The residue that gives this site its character is a lysine near the end of a helix, with an aspartate directly after it in the chain. A binder that settles here meets a strong positive charge and a negative one side by side. The target is a SPOR domain-containing protein from Ruegeria, and the binder is an antibody Fv. The poses and the effects on binding described here are all model predictions, and experiments could show something different.

Target sequence: MAETTATAAETTATSNSLSKPFVQVGTFGVEANAKSAAEKIRRNGMDAQVRELKTDDDTVWRVVVGPADSKAQRKAILSDVKDLGFTDAFTASN

Starting design, heavy chain then light chain: VH: QVQLVQSGAEVKKPGASVKVSCKASGYTFTKYTMHWVRQAPGQGLEYMGWIDPEDGRTNYAQKFQGRVTMTRDTSISTVYMEVRRLRSDDTAVYYCATSVENLDVWGQGTLVTVSS VL: DIVMTQSPSSLSASVGDRVTITCRASQNIIFQLHWYQHEPGKAPKLLIYAANTLQGGVTSRFSGSGSGTDFTLTISTLQPEDFATYYCLQSDSNPHTFGGGTKVDIK

This is the structural model for those sequences.
């Protein structure tokens, strides 16, 4: 089966461990903005998380969706996030 | 080094079409959305739309629906923006732009002049 | 489409002045508002994203504030290189839309 062959190659790399299973929606300098973004995404049926990230002297908040279970799910999440106005979203490892 | 290089200036007659290219380098082309923005002489910036290079999905501003087509060729990391049925008020500098993990990157701009 | 109304459309100021530019959205865009600087002959330059976050490499003389429908860009101490046109852009809804711009000229 063509799906089995692609799934076997993808299963070795993707279904057992996607290297970038998350969609990063954005990075926000204000926690309230990150929470608002996450809420917008949750109202549209996706599980968003707000994660604090300390860099040098700054704190930023990342909004991520995932982890996705497959490349197909990750693509659907990315597409939906872009349709909500977060057009610069991208796939991320965590 | 992340770079967007656009095709050169064009002079067209009303009713013609123009296709501007934007070649990306220095990043994973299919990972990041490409935006198109224009500025007519003496006017403000005008958002035209975006293309997702991964699958070719597009979103166009209402003003450009039916006249603008964005496409890409992933084999040469290039996005194209075509405006059909050109009018004199399509005279503008056209920019492609992307954000690579918060790095703001713009092409150099392409002047399209529409005159009879 | 969301209409972005900038005020003023132009202003004259001197080096050293504090400059404030406002942008109002026709509907709630939460924080999805970005500020660009544009000089003729150059590509636009992102200054502030997500209402209040300074873009990397941009001088801290620029700051942004606001949420919902009303947003402000502030230049704390105007410098010669800051004479340009400034635009807000909303990304809450497709299509994204720019404000009409604010030209900052030498007094």
């Amino acid at each position: 089966m063509a799906e089995t062959t692609a799934t076997a190659a993808e299963t070795t790399a993707t279904s057992n461990s996607l290297s970038k299973p998350f969609v990063q929606v954005g990075t926000f300098g204000v926690e309230a903005n990150a929470k608002s973004a996450a809420e917008k995404i949750r109202r549209n049926g996706m599980d968003a998380q707000v994660r604090e990230l300390k860099t040098d002297d700054d704190t930023v908040w990342r909004v991520v969706v995932g982890p996705a279970d497959s490349k197909a799910q990750r693509k659907a999440i990315l597409s939906d996030v872009k349709d909500l106005g977060f057009t610069d979203a991208f796939t991320a490892s965590n | 080094q992340v770079q967007l290089v656009q095709s050169g200036a064009e002079v067209k007659k009303p009713g013609a079409s123009v296709k501007v290219s934007c070649k990306a380098s220095g990043y994973t082309f299919t990972k990041y959305t490409m935006h198109w923005v224009r500025q007519a002489p003496g006017q403000g910036l005008e958002y035209m739309g975006w293309i997702d290079p991964e699958d070719g999905r597009t979103n166009y501003a209402q003003k450009f629906q039916g006249r603008v087509t964005m496409t890409r060729d992933t084999s040469i990391s290039t996005v194209y923006m075509e405006v059909r049925r050109l009018r004199s008020d399509d005279t503008a500098v056209y920019y492609c732009a992307t954000s690579v993990e918060n790095l703001d990157v713009w092409g150099q701009g392409t002047l399209v002049t529409v005159s009879s | 489409d969301i209409v972005m109304t900038q005020s003023p459309s132009s202003l004259s100021a001197s080096v050293g002045d504090r400059v404030t530019i406002t942008c109002r959205a026709s509907q709630n865009i939460i924080f999805q508002l970005h500020w660009y600087q544009h000089e003729p002959g150059k590509a636009p330059k992102l200054l502030i994203y997500a209402a209040n976050t300074l873009q990397g490499g941009v001088t801290s003389r620029f700051s942004g504030s606001g949420s919902g429908t009303d947003f402000t860009l502030t230049i704390s101490t105007l410098q010669p290189e800051d004479f340009a046109t400034y635009y807000c852009l909303q990304s809450d809804s497709n299509p994204h839309t720019f404000g009409g711009g604010t030209k900052v000229d030498i007094k």

Residues are numbered sequentially along each chain, not by an antibody scheme. The central pair is target Lys82 and Asp83. Lys75 lies earlier on the same helix, Lys40 on another helix, and Lys20 in a loop, so the surface is rich in positive charge. Between these charges lie greasier patches around Phe28, Phe86 and Phe90. In the starting pose the heavy chain covers Lys75, Lys82, Thr87 and Phe90, with Trp50 lying against Lys82 and Thr87. The light chain covers Phe28, Asn33, Lys40 and Phe86.

The first design puts leucine in place of heavy-chain Arg57, in CDR-H2. It seems that this substitution, when placed in the starting design, is inconsequential for predicted binding. Arg57 hydrogen-bonds to target Ser79 and forms a salt bridge with Asp83, while Leu57 only grazes Ser79. Heavy-chain Asp55 also loses its packing on Lys75. The level result suggests that the arginine's polar contacts add little here. The starting design stays the best design so far.

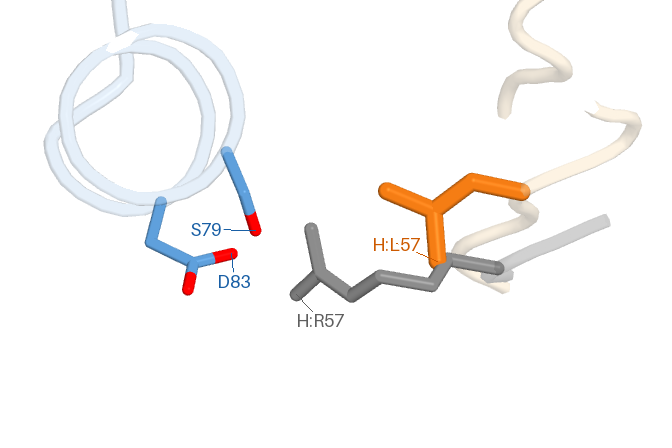
Leucine in place of heavy-chain Arg57, with target Ser79 and Asp83 drawn; the old side chain is gray, the new one orange and the target's residues blue. In every panel, a dashed line is a polar contact in that particular model; the description keeps to bonds found in a majority of the models.

Next comes isoleucine in place of heavy-chain Val100, in CDR-H3. One would expect this variant, compared with the best design so far, to bind the target more tightly. Neither valine nor isoleucine makes a steady contact with the target, so the contacts do not explain the predicted gain. The substitution is kept, and this becomes the best design so far.

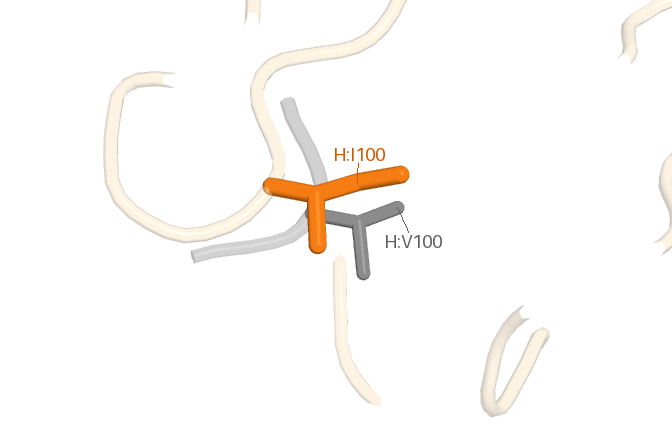
Isoleucine in place of heavy-chain Val100, where no target residue is close enough to be drawn.

The following design combines lysine in place of heavy-chain Arg57, leucine in place of light-chain Phe31 in CDR-L1, and tryptophan in place of light-chain Tyr49 in the framework. The variant is thought to leave this binder much less able to bind the target. Lys57 keeps the contacts with Ser79 and Asp83. Trp49 packs on target Thr27 and Phe28, where Tyr49 only brushes Thr27. Phe31 packs on Phe28, Asn33, Ser36 and Ala37, but Leu31 keeps only Asn33. The loss of a broad aromatic side chain may matter most, though the substitutions are not separated. None is kept.

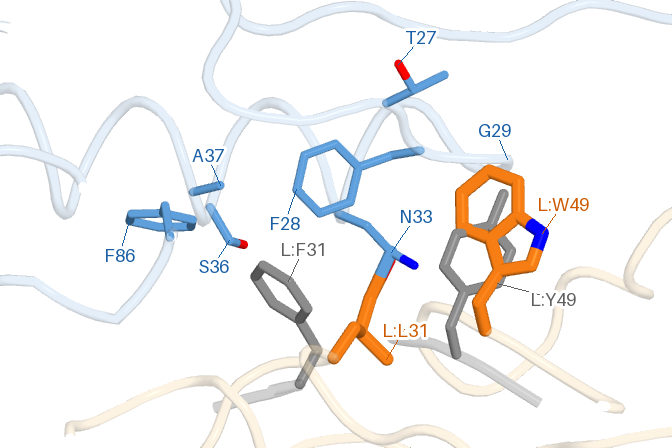
Leucine in place of light-chain Phe31 and tryptophan in place of light-chain Tyr49, with target Thr27, Phe28, Gly29, Asn33, Ser36, Ala37 and Phe86 drawn.

Another design joins lysine in place of heavy-chain Arg57, glycine in place of heavy-chain Asn102 in CDR-H3, and aspartate in place of light-chain Ile30 in CDR-L1. Predicted binding of this binder to the target, given these three substitutions, rises. Lys57 holds the salt bridge with Asp83 and hydrogen-bonds to both the side chain and the backbone of Ser79. Asn102 and Ile30 have only glancing contacts, which their replacements give up. Elsewhere, light-chain Asn94 and His96 gain side-chain hydrogen bonds to the backbone of Asp83 and Gly85. Those added bonds may contribute, but no single substitution can take the credit. All three are carried forward in the new best design so far.

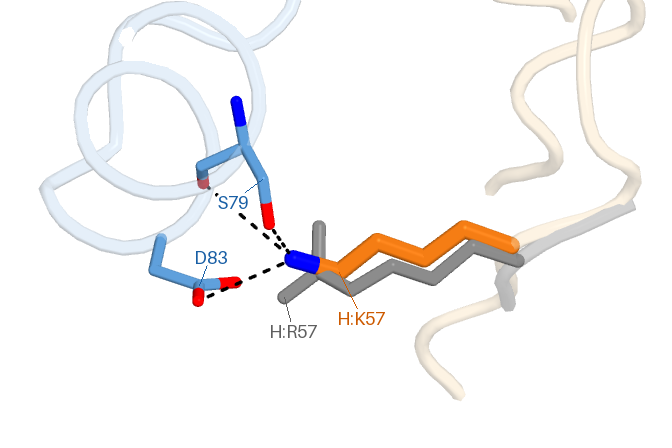
Lysine in place of heavy-chain Arg57, with target Ser79 and Asp83 drawn.

The next design has threonine in place of heavy-chain Ser99 in CDR-H3, and aspartate and serine in place of light-chain Ser91 and Asn94 in CDR-L3. Against the target, it is predicted to perform far worse than the best design so far. Thr99 keeps the packing on target Asp88 and adds a hydrogen bond to it. Asp91, like Ser91, just touches Leu84 and Gly85. Ser94 loses the hydrogen bonds that Asn94 makes to the backbone of Lys82 and Asp83, and light-chain His96 loses its contacts with Gly85 and Thr87. Small gains by heavy-chain His35 and light-chain Phe31 do not make up for this. The lost CDR-L3 contacts are a likely reason, but the design does not show which substitution is to blame. None is kept.

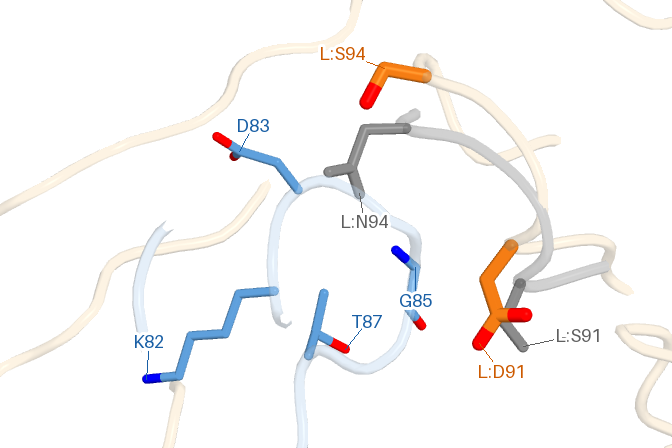
Serine in place of light-chain Asn94 and aspartate in place of light-chain Ser91, with target Lys82, Asp83, Gly85 and Thr87 drawn.

Three light-chain substitutions follow together: valine in place of Phe31 and aspartate in place of Gln32, both in CDR-L1, and tyrosine in place of Asp92 in CDR-L3. It seems that this combination, when placed in the best design so far, is strongly unfavorable to binding, as modelled. Val31 packs only on Asn33, losing Phe28, Ser36 and Ala37. Asp32 loses the hydrogen bond to Lys40 and most of the contact with Phe86. Tyr92 keeps the backbone hydrogen bond to Lys40 but not the salt bridge. Reduced hydrophobic cover and the loss of a charge pair could both contribute, and their shares are unknown. The design is set aside.

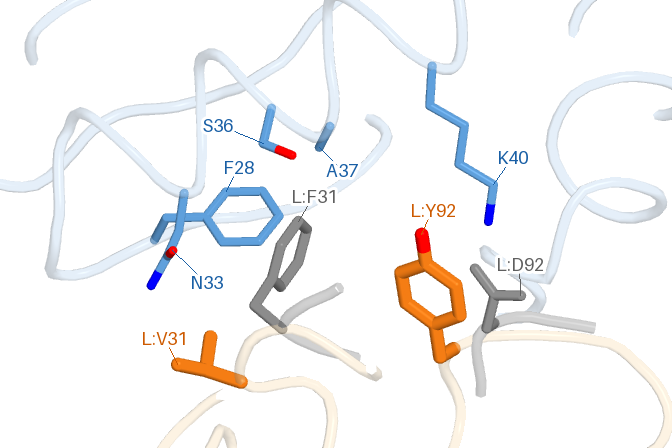
Tyrosine in place of light-chain Asp92 and valine in place of light-chain Phe31, with target Phe28, Asn33, Ser36, Ala37 and Lys40 drawn.

The next design returns to heavy-chain position 57, with aspartate in place of Lys57. One would expect this variant, compared with the best design so far, to bind the target more weakly. Asp57 gives up the salt bridge with Asp83 and merely skims Ser79, and light-chain His96 loses its hydrogen bond to the backbone of Gly85. Leucine also gives up the contacts at position 57, yet comes out level in the starting design. The added negative charge near target Asp83 is therefore the likelier problem. Lys57 stays.

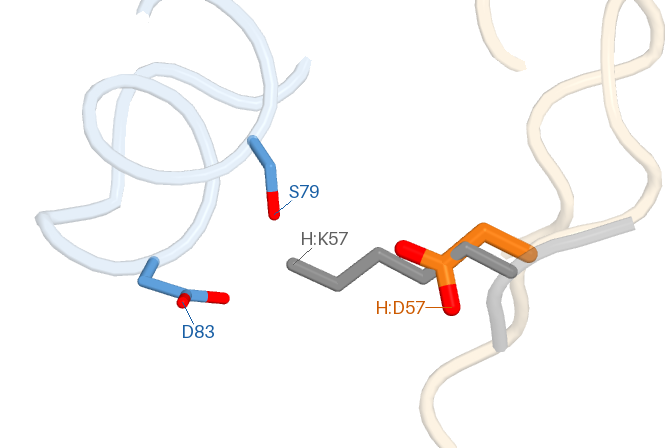
Aspartate in place of heavy-chain Lys57, with target Ser79 and Asp83 drawn.

Aspartate in place of light-chain Ser91, in CDR-L3, is now made alone. The variant is thought to leave this binder far less able to bind the target. Ser91 has only slight contact with target Leu84 and Gly85, and with Asp91 the model no longer settles on a reliable pose, so no new contacts can be read. A larger, charged side chain may not suit this spot. The result also shows that this substitution alone is enough for a large predicted loss, without clearing its partners in the earlier combination. Ser91 stays.

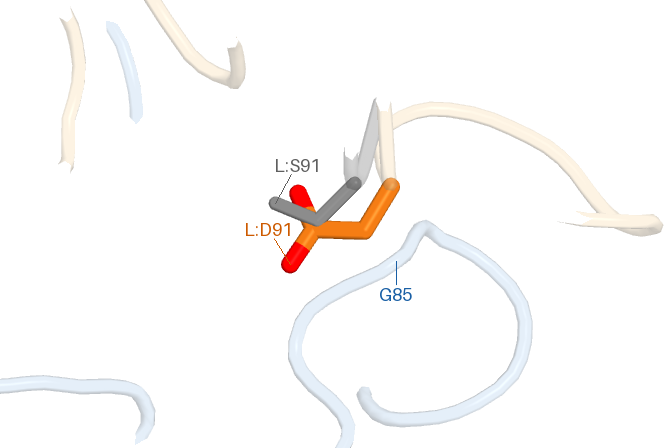
Aspartate in place of light-chain Ser91, with target Gly85 drawn.

The next design puts aspartate in place of heavy-chain Lys31, in CDR-H1. Predicted binding of this binder to the target, given this substitution, rises. Lys31 packs on target Phe90 but also sits close to Lys20, which carries the same charge. Asp31 touches Lys20, Ala89 and Phe90 only lightly. Replacing a repulsive charge with an attractive one probably outweighs the lost packing. Asp31 is carried forward in the new best design so far.

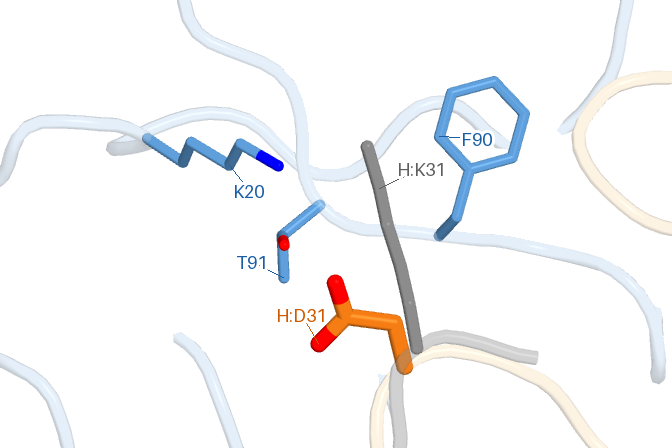
Aspartate in place of heavy-chain Lys31, with target Lys20, Phe90 and Thr91 drawn.

A further design combines valine in place of heavy-chain Thr33 in CDR-H1, leucine in place of light-chain Gln32 in CDR-L1, and serine in place of light-chain Thr53 in CDR-L2. Against the target, it is predicted to perform worse than the best design so far. Val33 packs on Lys82 and Thr87 but loses the hydrogen bonds Thr33 makes to Lys82 and to the backbone of Thr87. Leu32 keeps Phe86 and loses the hydrogen bond to Lys40. Ser53 trades packing on Gly29 for a hydrogen bond to its backbone. Heavy-chain Asp52 also loses its salt bridge with Lys75. The loss of polar side chains is a plausible cause, but it is shared between two positions. None is kept.

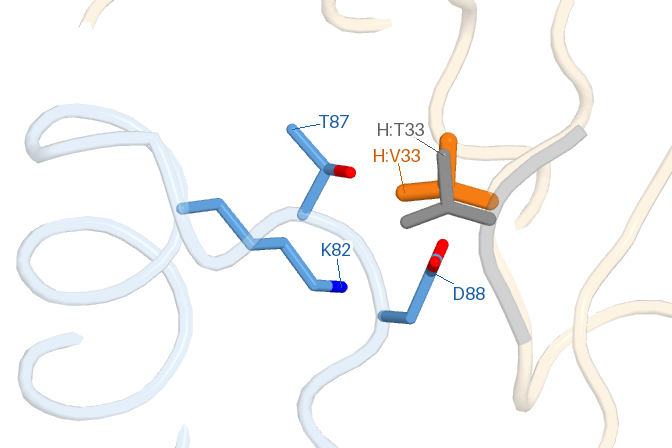
Valine in place of heavy-chain Thr33, with target Lys82, Thr87 and Asp88 drawn.

Histidine in place of light-chain Asn94, in CDR-L3, comes next. It seems that this substitution, when placed in the best design so far, is inconsequential for predicted binding. Asn94 hydrogen-bonds to the backbone of Lys82 and Asp83. His94 keeps the bond to Lys82 and packs on Asp83 instead of bonding to its backbone. One contact appears to stand in for the other. Asn94 stays.

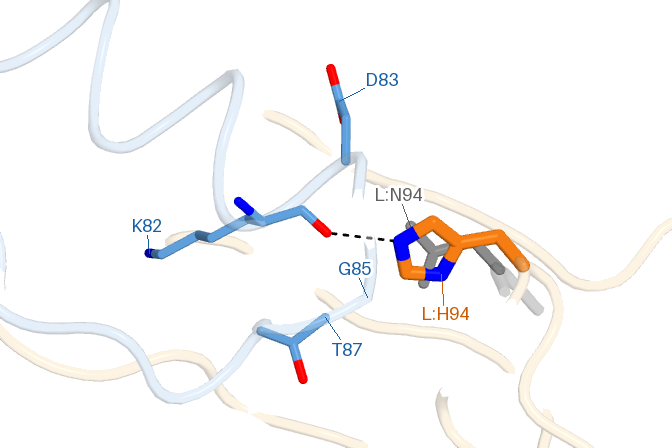
Histidine in place of light-chain Asn94, with target Lys82, Asp83, Gly85 and Thr87 drawn.

The next design carries arginine in place of heavy-chain Asp55 in CDR-H2, valine in place of heavy-chain Glu101 in CDR-H3, and glutamine in place of light-chain Ala50 in CDR-L2. One would expect this variant, compared with the best design so far, to bind the target much more weakly. Arg55 still packs on Lys75 and hydrogen-bonds to its backbone and to Ser79, but the salt bridge is gone. Heavy-chain Asp52 and Glu54 lose their salt bridges with Lys75 too, and light-chain Gln32 loses its bond to Lys40. Val101 still packs on Phe90, and Gln50 keeps its backbone hydrogen bond to Asn33 while adding packing on Phe28. Positive charge beside Lys75 is a reasonable suspect, though not an isolated one. None is kept.

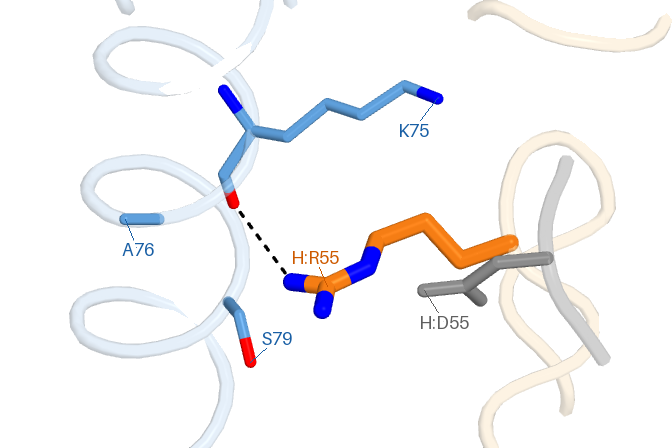
Arginine in place of heavy-chain Asp55, with target Lys75, Ala76 and Ser79 drawn.

Tyrosine in place of heavy-chain Asp52, in CDR-H2, is made alone. The variant is thought to leave this binder just as able to bind the target. Asp52 forms salt bridges with Lys75 and Lys82, whereas Tyr52 packs on Leu78 and Lys82. Heavy-chain Glu54 and Asp55 lose their salt bridges with Lys75, Thr33 loses its packing on Thr87, and Lys57 gains packing on Ser79. Aromatic packing may offset the lost charge pairs. Asp52 stays.

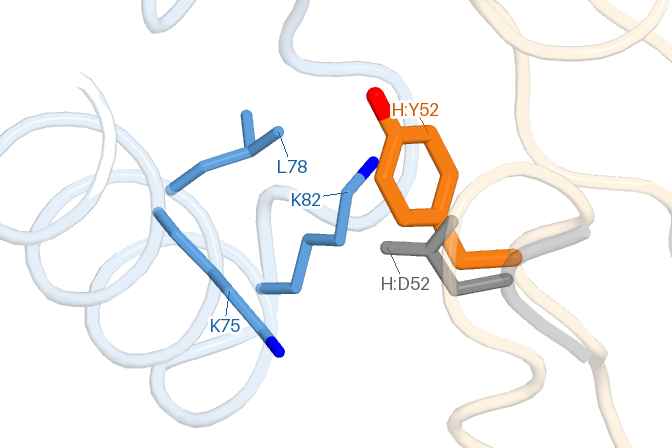
Tyrosine in place of heavy-chain Asp52, with target Lys75, Leu78 and Lys82 drawn.

The same tyrosine in place of heavy-chain Asp52 then appears with aspartate in place of heavy-chain Glu101 in CDR-H3 and proline in place of light-chain Asn52 in CDR-L2. Predicted binding of this binder to the target, given these substitutions, stays level. Tyr52 makes the same exchange as before, with the same losses around it. Asp101 keeps the packing on Phe90 and adds a hydrogen bond to Thr27. Pro52 gives up the hydrogen bond to Asn33 and packs on Val30, while light-chain Asp30 gains a hydrogen bond to Ser36. Gains and losses seem to balance, and the best design so far is unchanged.

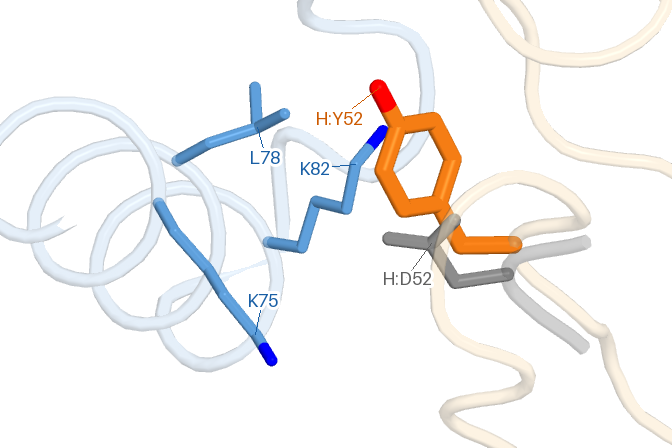
Tyrosine in place of heavy-chain Asp52, in the design that also changes heavy-chain Glu101 and light-chain Asn52, with target Lys75, Leu78 and Lys82 drawn.

Next is lysine in place of heavy-chain Thr33, in CDR-H1. Against the target, this variant is predicted to perform far worse than the best design so far. Thr33 hydrogen-bonds to Lys82 and to the backbone of Thr87, and packs on Thr87. With Lys33 the model finds no pose it can trust, so the new contacts are unknown. A long, positively charged side chain so near Lys82 is likely to be repelled. Thr33 stays.

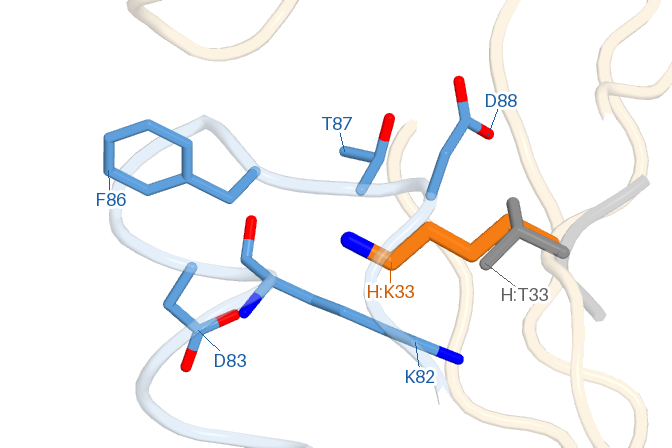
Lysine in place of heavy-chain Thr33, laid onto the earlier design's pose, with target Lys82, Asp83, Phe86, Thr87 and Asp88 drawn.

Phenylalanine in place of light-chain Asn52, in CDR-L2, follows. It seems that this substitution, when placed in the best design so far, is inconsequential for predicted binding. Asn52 hydrogen-bonds to Asn33, while Phe52 packs on Val30 and Asn33. Light-chain Asp30 again gains a hydrogen bond to Ser36. Packing appears to replace the lost polar contact without improving on it. Asn52 stays.

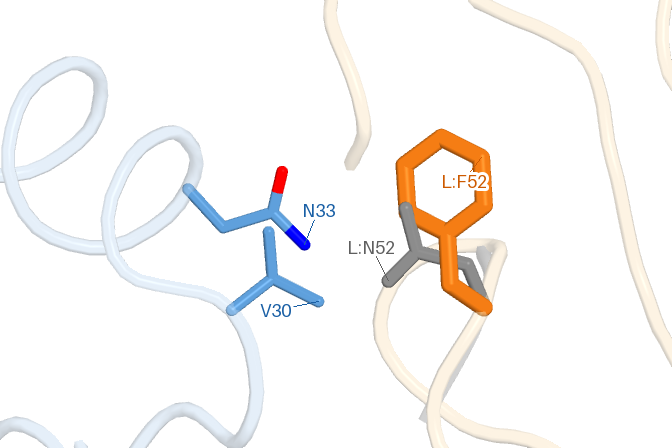
Phenylalanine in place of light-chain Asn52, with target Val30 and Asn33 drawn.

The best design overall is therefore the one that carries heavy-chain Asp31, Lys57, Ile100 and Gly102 with light-chain Asp30. It is predicted to bind far better than the starting design, and the model is confident of its interface.

Final design, heavy chain then light chain: VH: QVQLVQSGAEVKKPGASVKVSCKASGYTFTDYTMHWVRQAPGQGLEYMGWIDPEDGKTNYAQKFQGRVTMTRDTSISTVYMEVRRLRSDDTAVYYCATSIEGLDVWGQGTLVTVSS VL: DIVMTQSPSSLSASVGDRVTITCRASQNIDFQLHWYQHEPGKAPKLLIYAANTLQGGVTSRFSGSGSGTDFTLTISTLQPEDFATYYCLQSDSNPHTFGGGTKVDIK

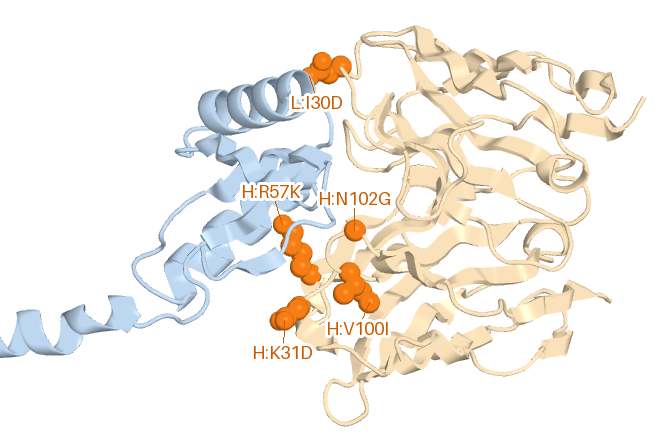
The whole final complex, with the target in pale blue, the binder in pale orange and the side chains that differ from the starting design as orange spheres.

What this target wants, as far as the predictions go, is a binder that answers its lysines without crowding them. At heavy-chain position 33 they favor threonine, small and polar, beside Lys82 and Thr87. Lysine there is strongly disfavored on its own, and valine appears only in a weaker combination. At heavy-chain position 31, near Lys20, aspartate is favored over lysine. Around Lys75, the acidic residues Glu54 and Asp55 fit the charge, and arginine at 55 appears only in a much weaker combination. Those salt bridges are not strictly required, since tyrosine at position 52 costs them and still comes out level.

Near Asp83 the preference reverses. Heavy-chain position 57 suits lysine or arginine, tolerates leucine in the starting design, and does poorly with aspartate.

On the light chain, position 31 appears to want the breadth of phenylalanine over Phe28 and Asn33. Leucine and valine both occur in much weaker designs, but never alone. Gln32 and Asp92 reach Lys40, and their replacements are likewise seen only in weaker combinations. Position 91 favors a small, neutral serine, and aspartate there is best avoided. Position 94 accepts asparagine or histidine, and position 52 accepts asparagine or phenylalanine, so both leave some freedom.

Heavy-chain Tyr32 and Glu101 cover Phe90, and Trp50 lies against Lys82 and Thr87. Tyr32 and Trp50 are never varied, so their importance is inferred from contacts alone. The gain from isoleucine at heavy-chain position 100 is a reminder that a residue without steady target contact can still matter to the prediction.